A minibinder against a Bacteroidales pyridoxamine 5-phosphate oxidase

The target is pyridoxamine 5-phosphate oxidase from Bacteroidales, possibly a single domain of it: MEKALAFLKEHTTVALATVENDSPKIRVFQIMKQEGTVFYFATNPKKEIYSQLQQNRHVEFLVMDGNISVRVAGEASLQVADDVAQEIYRNNPVLHRFHNTYRTIAYFSIVAEKIDYYDLGTSPITFESYSLI

The starting design is a helical minibinder of 92 residues: GLKEIEKELEKAEKKLNKLAERADEKSDNPWIAGQMLLRVAKAVERLAKAGVYKKLDKVLEKAEDIVEDAINLKLKEAEQKAREVEKEAEKH

Predicted complex (target, then binder):
Amino acid sequence: MEKALAFLKEHTTVALATVENDSPKIRVFQIMKQEGTVFYFATNPKKEIYSQLQQNRHVEFLVMDGNISVRVAGEASLQVADDVAQEIYRNNPVLHRFHNTYRTIAYFSIVAEKIDYYDLGTSPITFESYSLI
Amino acid sequence: GLKEIEKELEKAEKKLNKLAERADEKSDNPWIAGQMLLRVAKAVERLAKAGVYKKLDKVLEKAEDIVEDAINLKLKEAEQKAREVEKEAEKH
Repeated sequence: MEKALAFLKEHTTVALATVENDSPKIRVFQIMKQEGTVFYFATNPKKEIYSQLQQNRHVEFLVMDGNISVRVAGEASLQVADDVAQEIYRNNPVLHRFHNTYRTIAYFSIVAEKIDYYDLGTSPITFESYSLI
Repeated sequence: GLKEIEKELEKAEKKLNKLAERADEKSDNPWIAGQMLLRVAKAVERLAKAGVYKKLDKVLEKAEDIVEDAINLKLKEAEQKAREVEKEAEKH
């Protein structure tokens, strides 16, 4: 599991999947903070992803680079601690280009329930799956 | 002088803010475009302080292309253009 977590620290642009009325929706998103197997993101209340997460908390995200990919399945929460929200705002200057205060941002966390690690460059191919529930 | 530098930086910042607003309106994830705009803003500041105003206009034009590439998920193209902007500013 440590390889997968290290890979995610180095590759923070992910494909993030949500559900809207039984349909998958996917977009490219940025991990803003990683705390063990908890991953934090930023959006705002006007975006489709915000309402999707309000209605269905089940999510997955995936990132790949070369032969290595990591997939995380878990549940989203729009309840992010205020001190964590302030930390994310402080540590990610990009947020300041769109928001004058951390309070106008809708943060969410994803608590991992399963993490999959693939390496297609090994013989045999590496696949490791870690259940956290 | 210093006053001219401040005037050019204010003008550039207004244009970069408009590009940020466009990215926010047109995409689910404005953070990629936003990150590239931070890199462009740094280059703009360096060029303005060096008095290289002709290249400043060119950099701001490229910023429009970078934001459009980011909105359309043409990330390699956006990155290449951002690197070109950074290399140009580093000459000064």

The binder presents its first two helices and the loop between them. From helix 1, E13 forms a salt bridge and N17 a hydrogen bond with target R97, A20 rests against target R97 and F98, and D24 pairs with target K47. In the loop, S27 also hydrogen bonds to target K47, while D28 and N29 lie along the target strand from R27 to F29. Helix 2 sets P30 against target F98, puts W31 between the target's sheet and helix, and lays Q35, L37 and L38 along target P93, V94 and R97. All structures and effects described here come from computation, not experiment. Each mutant is compared with the baseline, the best design up to that point.

1. E4K reverses a charge early in helix 1, where the glutamate has no lasting contact with the target. Predicted affinity is essentially unchanged. The lysine makes no contact either, as suits a position away from the interface, and the starting design remains the baseline.

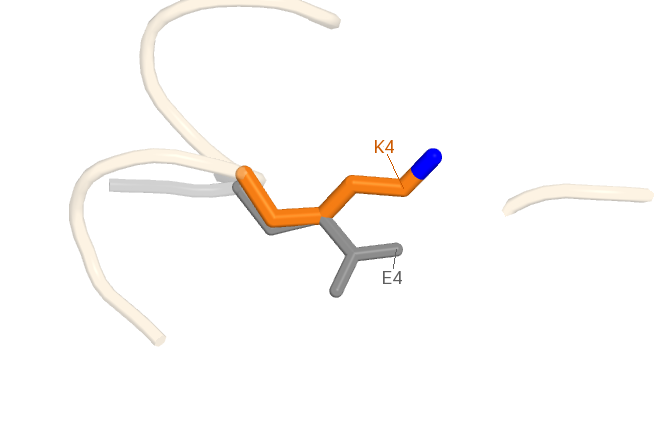
E4K, with no target residue near enough to draw; close-ups show the old side chain in gray, the new one in orange and target residues in blue. The close-ups each come from a single predicted structure, whose polar contacts are dashed; the discussion ignores those that don't recur across predictions.

2. Q35N/L38E changes two helix 2 residues that lie against target V94, with L38 also touching target P93. The modelled interface improves, and this becomes the baseline. N35 stays on V94, E38 forms a salt bridge with target R97, and binder I32 now meets target Q30. A second carboxylate beside the arginine is a plausible source of the gain, though this mutant cannot separate the edits.

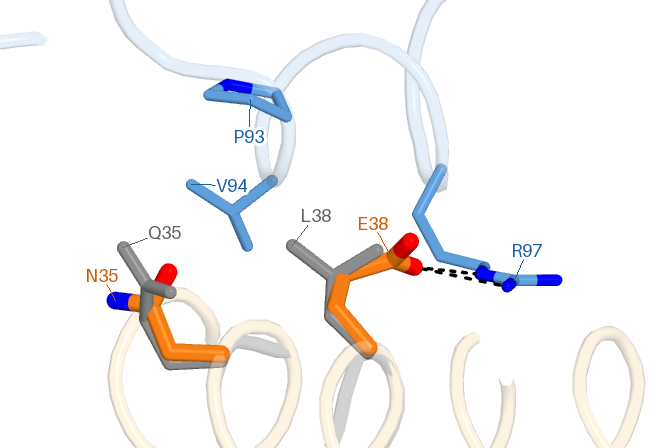
Q35N/L38E beside target P93, V94 and R97.

3. E13L/N35E replaces the helix 1 glutamate paired with target R97 and the asparagine resting on target V94. The calculation disfavors the pair. L13 has no stable contact, E35 still lies on V94, and binder L37 comes against R97. The lost salt bridge is the obvious suspect, but the new charge at 35 could contribute.

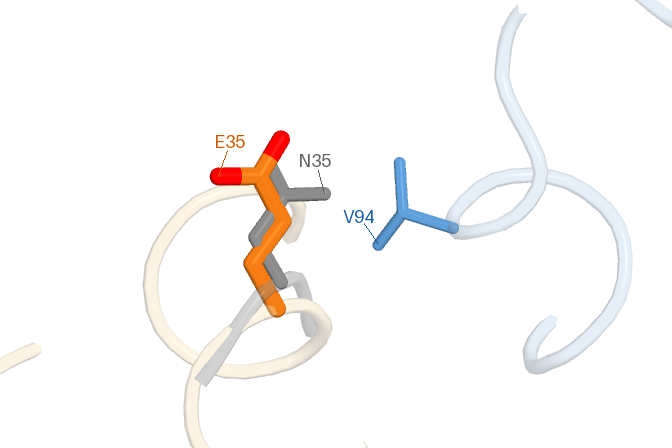
N35E next to target V94.

4. E13K alters that same partner of target R97 on its own, turning acid into base. Predicted affinity decreases. K13 makes no persistent contact, and although binder L37 again settles against R97, it does not compensate. Since neither leucine nor lysine can pair with an arginine, both mutants suggest that the negative charge at 13 is useful.

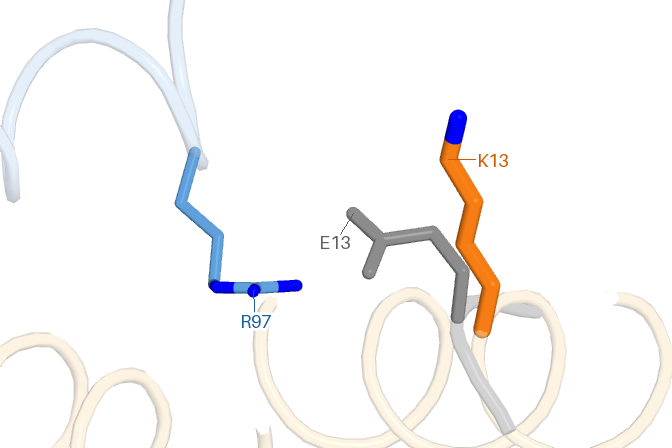
E13K and target R97.

5. N29I edits the loop asparagine that hydrogen bonds to the backbone of target V28 and lies against V28 and F29. This mutant is expected to be a much weaker binder. I29 only grazes V28, binder W31 loses target Q30 and M32, and binder I32 loses Q30. An isoleucine side chain cannot hydrogen bond to a strand, and the wider losses suggest that the asparagine also helps seat the start of helix 2.

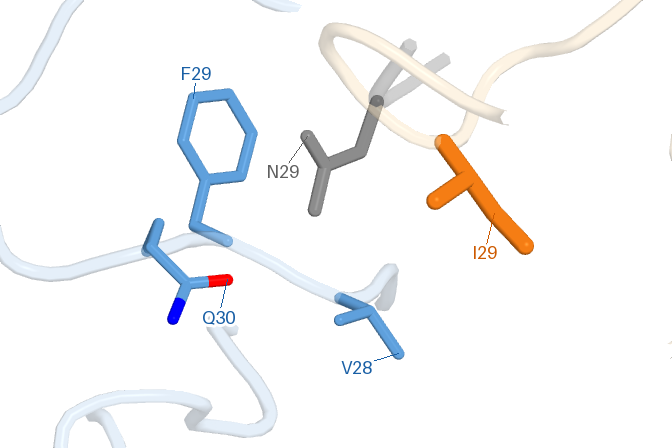
N29I alongside target V28, F29 and Q30.

6. L16I swaps a helix 1 leucine, in marginal contact with target R97, for its isomer. The calculation has no real preference. I16 sits more fully against R97, but that extra contact apparently counts for little, and the baseline keeps its leucine.

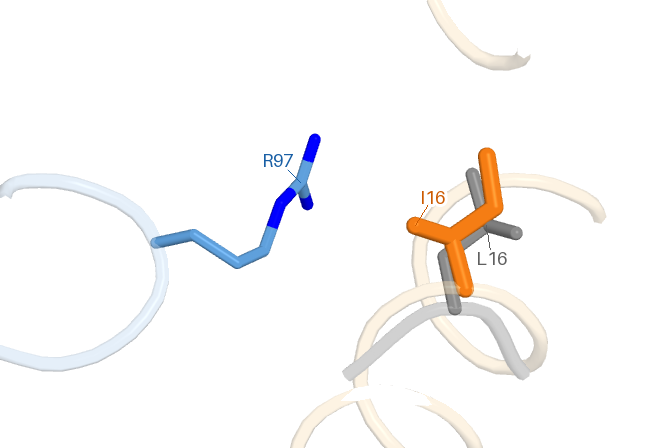
L16I near target R97.

7. N29V/I32A replaces the asparagine bonded to the backbone of target V28 and trims the isoleucine touching target Q30. The modelled interface deteriorates. V29 lies against target R27 and F29 without the hydrogen bond, and A32 falls out of contact. Binder N35 gains a hydrogen bond to Q30, while binder D28 stops packing against R27. Either edit could be costly, but the result agrees with N29I in suggesting that a branched hydrocarbon is a poor substitute for the amide.

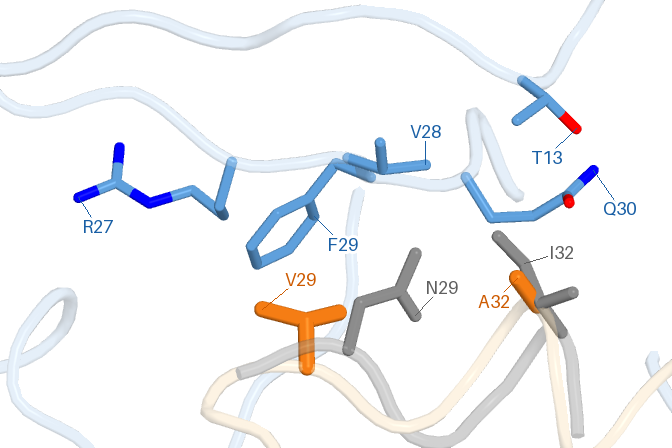
N29V/I32A with target T13 and the strand from R27 to Q30.

8. D24G/E38H removes two acids. D24 has a salt bridge and a backbone hydrogen bond with target K47 and touches target F98, while E38 pairs with target R97. The mutant is strongly disfavored by the calculation. No reliable binding pose emerges, so there are no new contacts to interpret. Losing charge pairs on both sides of the site may be responsible, and glycine may also loosen the end of helix 1.

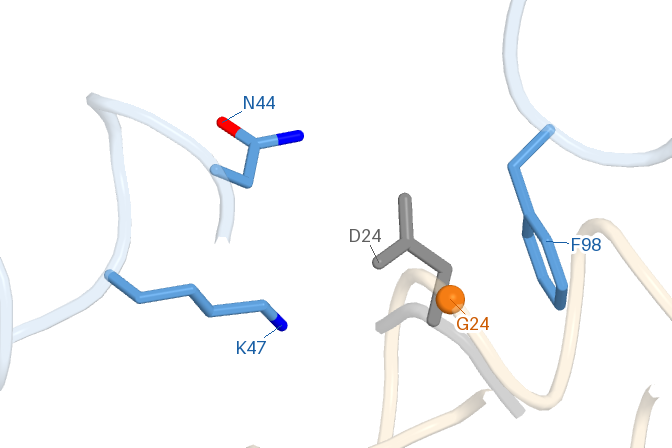
D24G with target N44, K47 and F98.

9. W31Y edits the helix 2 tryptophan that lies among target Q30, M32, A42, L95 and F98 and hydrogen bonds to the backbone of A42. Predicted affinity increases greatly, and the mutant becomes the baseline. Y31 keeps M32, A42, L95 and F98, adds target V94 and H99, and exchanges the backbone bond for a hydrogen bond to H99. Binder N35 now bonds to target Q30, while binder N29 gives up its packing on target V28. The narrower ring probably fits this largely hydrophobic pocket better, with the histidine satisfying its hydroxyl.

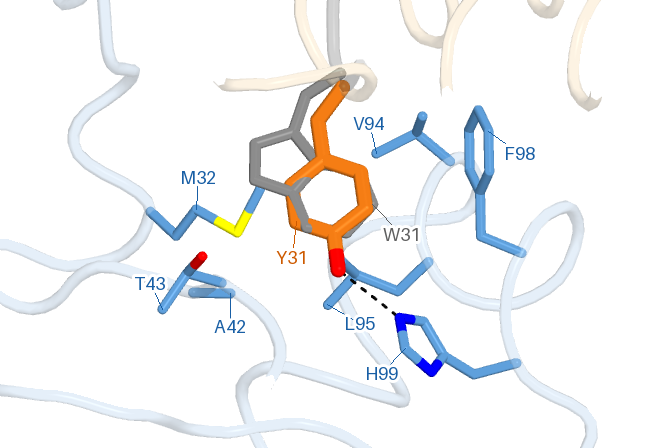
W31Y among target M32, A42, V94, L95, F98 and H99.

10. E38A truncates the glutamate that, in this baseline, lies across target P93 and V94 and pairs with target R97. The result is expected to be a weaker binder. A38 reaches none of these residues. This single edit supports a contribution from E38, probably through both its charge and its aliphatic stem.

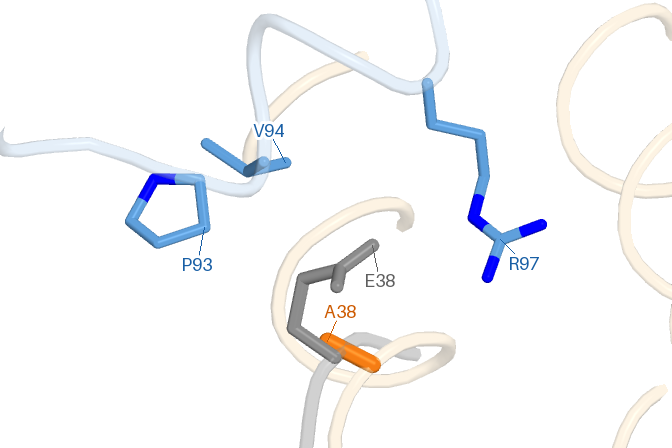
E38A opposite target P93, V94 and R97.

11. S27K puts a long, basic side chain in place of the loop serine, which has a backbone hydrogen bond with target K47. The modelled interface deteriorates sharply. K27 has no lasting contact, binder D28 stops packing against target R27, and binder I32 leaves target Q30. Bringing a positive charge toward K47 may be unfavorable, or the loop may need a small residue to hold its shape.

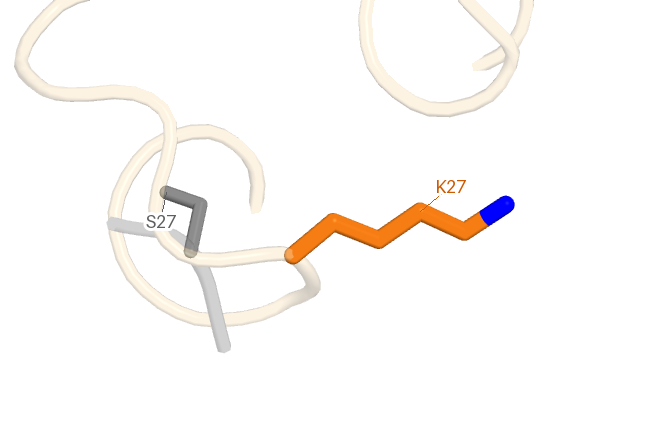
S27K, with no target residue close enough to be drawn.

12. S27Q/Y31I changes the serine bonded to target K47 and the tyrosine that fills the pocket and bonds to target H99. Predicted affinity decreases. Q27 preserves the backbone hydrogen bond, but I31 touches only target F29, Q30 and V94. Binder I32 loses Q30, while binder D28 trades its packing on target R27 for a salt bridge and bonds to the backbone of target E48 and I49. The vacated pocket seems the likelier cost, although the glutamine cannot be cleared.

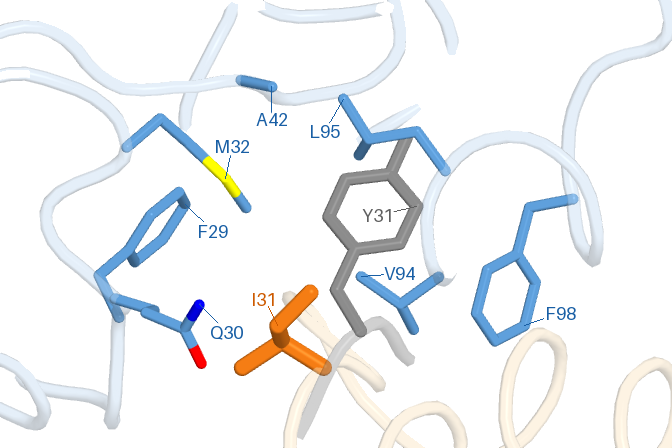
Y31I with target F29, Q30, M32, A42, V94, L95 and F98.

13. S27T/P30Y edits the same serine beside target K47, together with the proline that opens helix 2 against target K47 and F98. The calculation disfavors it heavily. T27 keeps the backbone bond, and Y30 retains the proline's partners while adding a hydrogen bond to target N44. However, binder N29 loses target F29 and binder I32 loses target Q30. Extra bulk or the loss of proline's rigidity may disturb the turn, but the local contacts do not explain so large a drop.

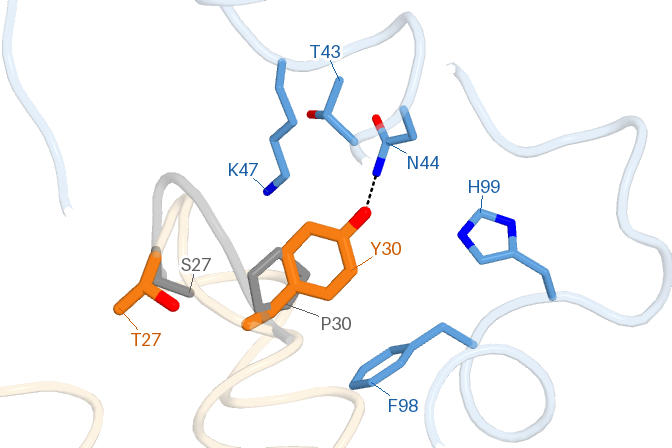
S27T/P30Y near target T43, N44, K47, F98 and H99.

14. R22Q/Y31W changes a helix 1 arginine with no regular target contact and replaces the tyrosine bonded to target H99. A much weaker binder is predicted. Q22 stays out of contact, while W31 resumes its original arrangement, bonding to the backbone of target A42 instead of H99. Binder N35 loses its bond to target Q30, and binder E38 leaves target V94. Since this largely reverses mutant 9, the tryptophan is the probable cause.

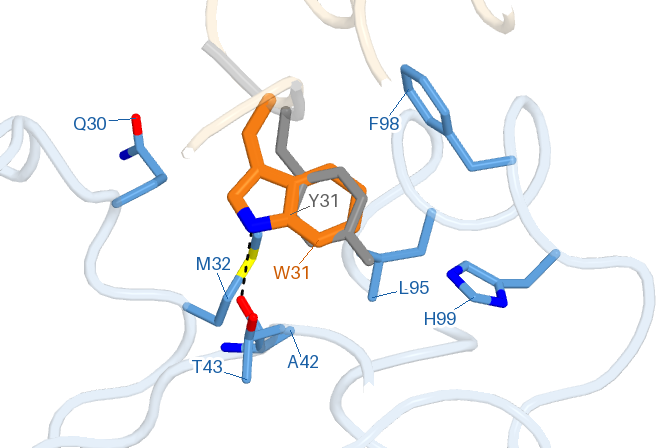
Y31W among target Q30, M32, A42, L95, F98 and H99.

15. Y31I/E38R replaces both the pocket tyrosine and the glutamate paired with target R97. Predicted affinity decreases steeply. I31 touches target M32, V94 and L95 but misses A42, F98 and H99, and R38 keeps only target P93. Binder L73 picks up target V28. An underfilled pocket and a positive charge near R97 probably both hurt, in unknown proportions.

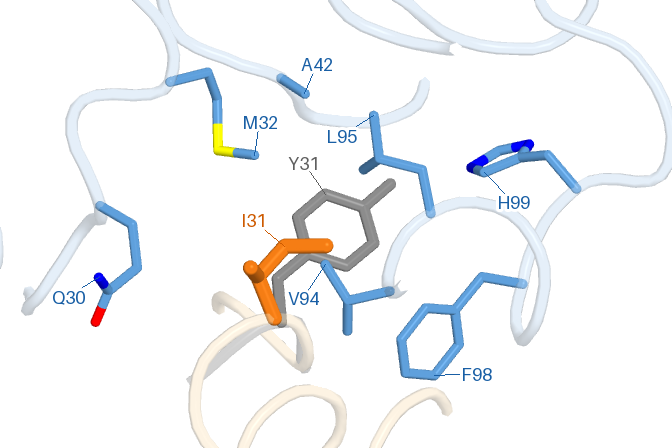
Y31I with target Q30, M32, A42, V94, L95, F98 and H99.

16. N35S shortens the asparagine that hydrogen bonds to target Q30 and rests on target V94. The modelled interface is about as good as before. S35 keeps the hydrogen bond but leaves V94, and binder Y31 adds target T43. Either small polar side chain seems adequate here, and the baseline retains N35.

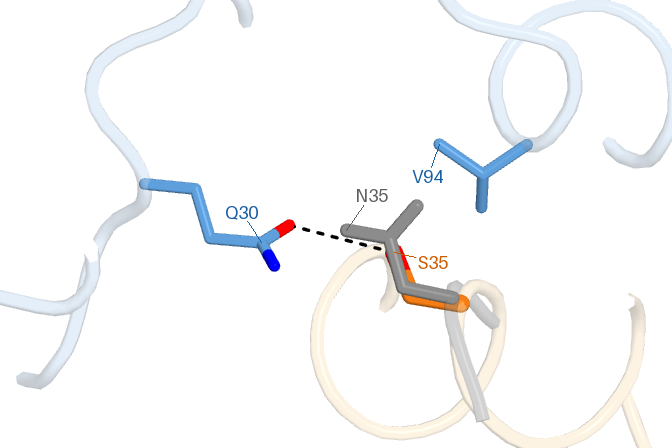
N35S with target Q30 and V94.

17. L16I/G34I edits the leucine that brushes target R97 and a helix 2 glycine that only just meets target V94 and F98. The pair is strongly disfavored. I16 remains marginal, while I34 presses against V94, R97 and F98. Binder P30 loses F98, binder Y31 loses target M32, and binder D28 rearranges against target R27, E48 and I49. L16I was neutral alone, on an earlier baseline, so G34I is the likely cause: its bulk may wedge helix 2 away from the target.

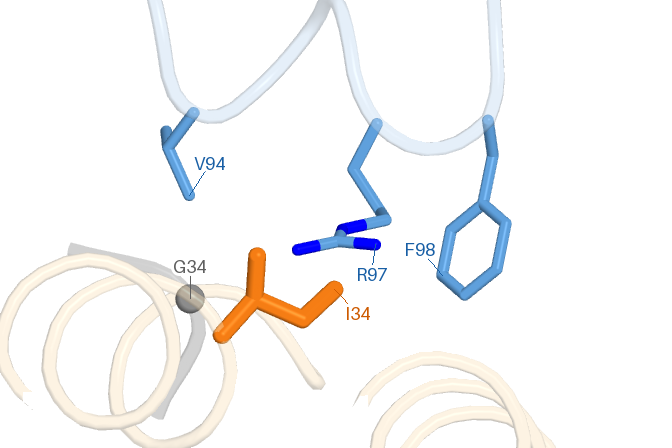
G34I against target V94, R97 and F98.

The best design overall is mutant 9, which carries W31Y/Q35N/L38E. It has a confidently modelled interface and is expected to be a much stronger binder than the starting design.

Its sequence is: GLKEIEKELEKAEKKLNKLAERADEKSDNPYIAGNMLERVAKAVERLAKAGVYKKLDKVLEKAEDIVEDAINLKLKEAEQKAREVEKEAEKH

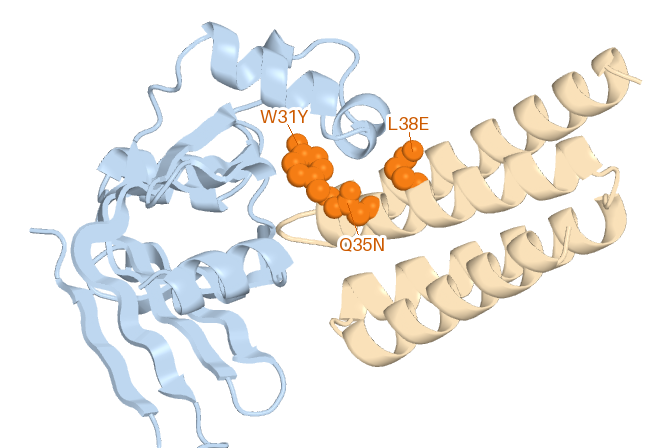
The final complex, with the target in pale blue, the binder in pale orange and the side chains that differ from the start as orange spheres.

The predictions favor a tyrosine at binder position 31, filling the pocket formed by target M32, A42, V94, L95 and F98 and hydrogen bonding to target H99. Tryptophan does much less well, and both mutants with isoleucine there lose ground. Around the pocket they favor acids facing the target's bases: E13 and E38 for R97 and, on less direct evidence, D24 for K47. In the binder's loop they favor S27 beside target K47 and N29 bonded to the backbone of target V28. On helix 2, position 35 accepts asparagine or serine opposite target Q30, while P30, I32 and G34 seem best retained, though each was changed only alongside another edit. The calculations argue against positive charge at 13, 27 or 38, branched hydrophobic residues at 29, and bulk at 34, even where it adds contacts.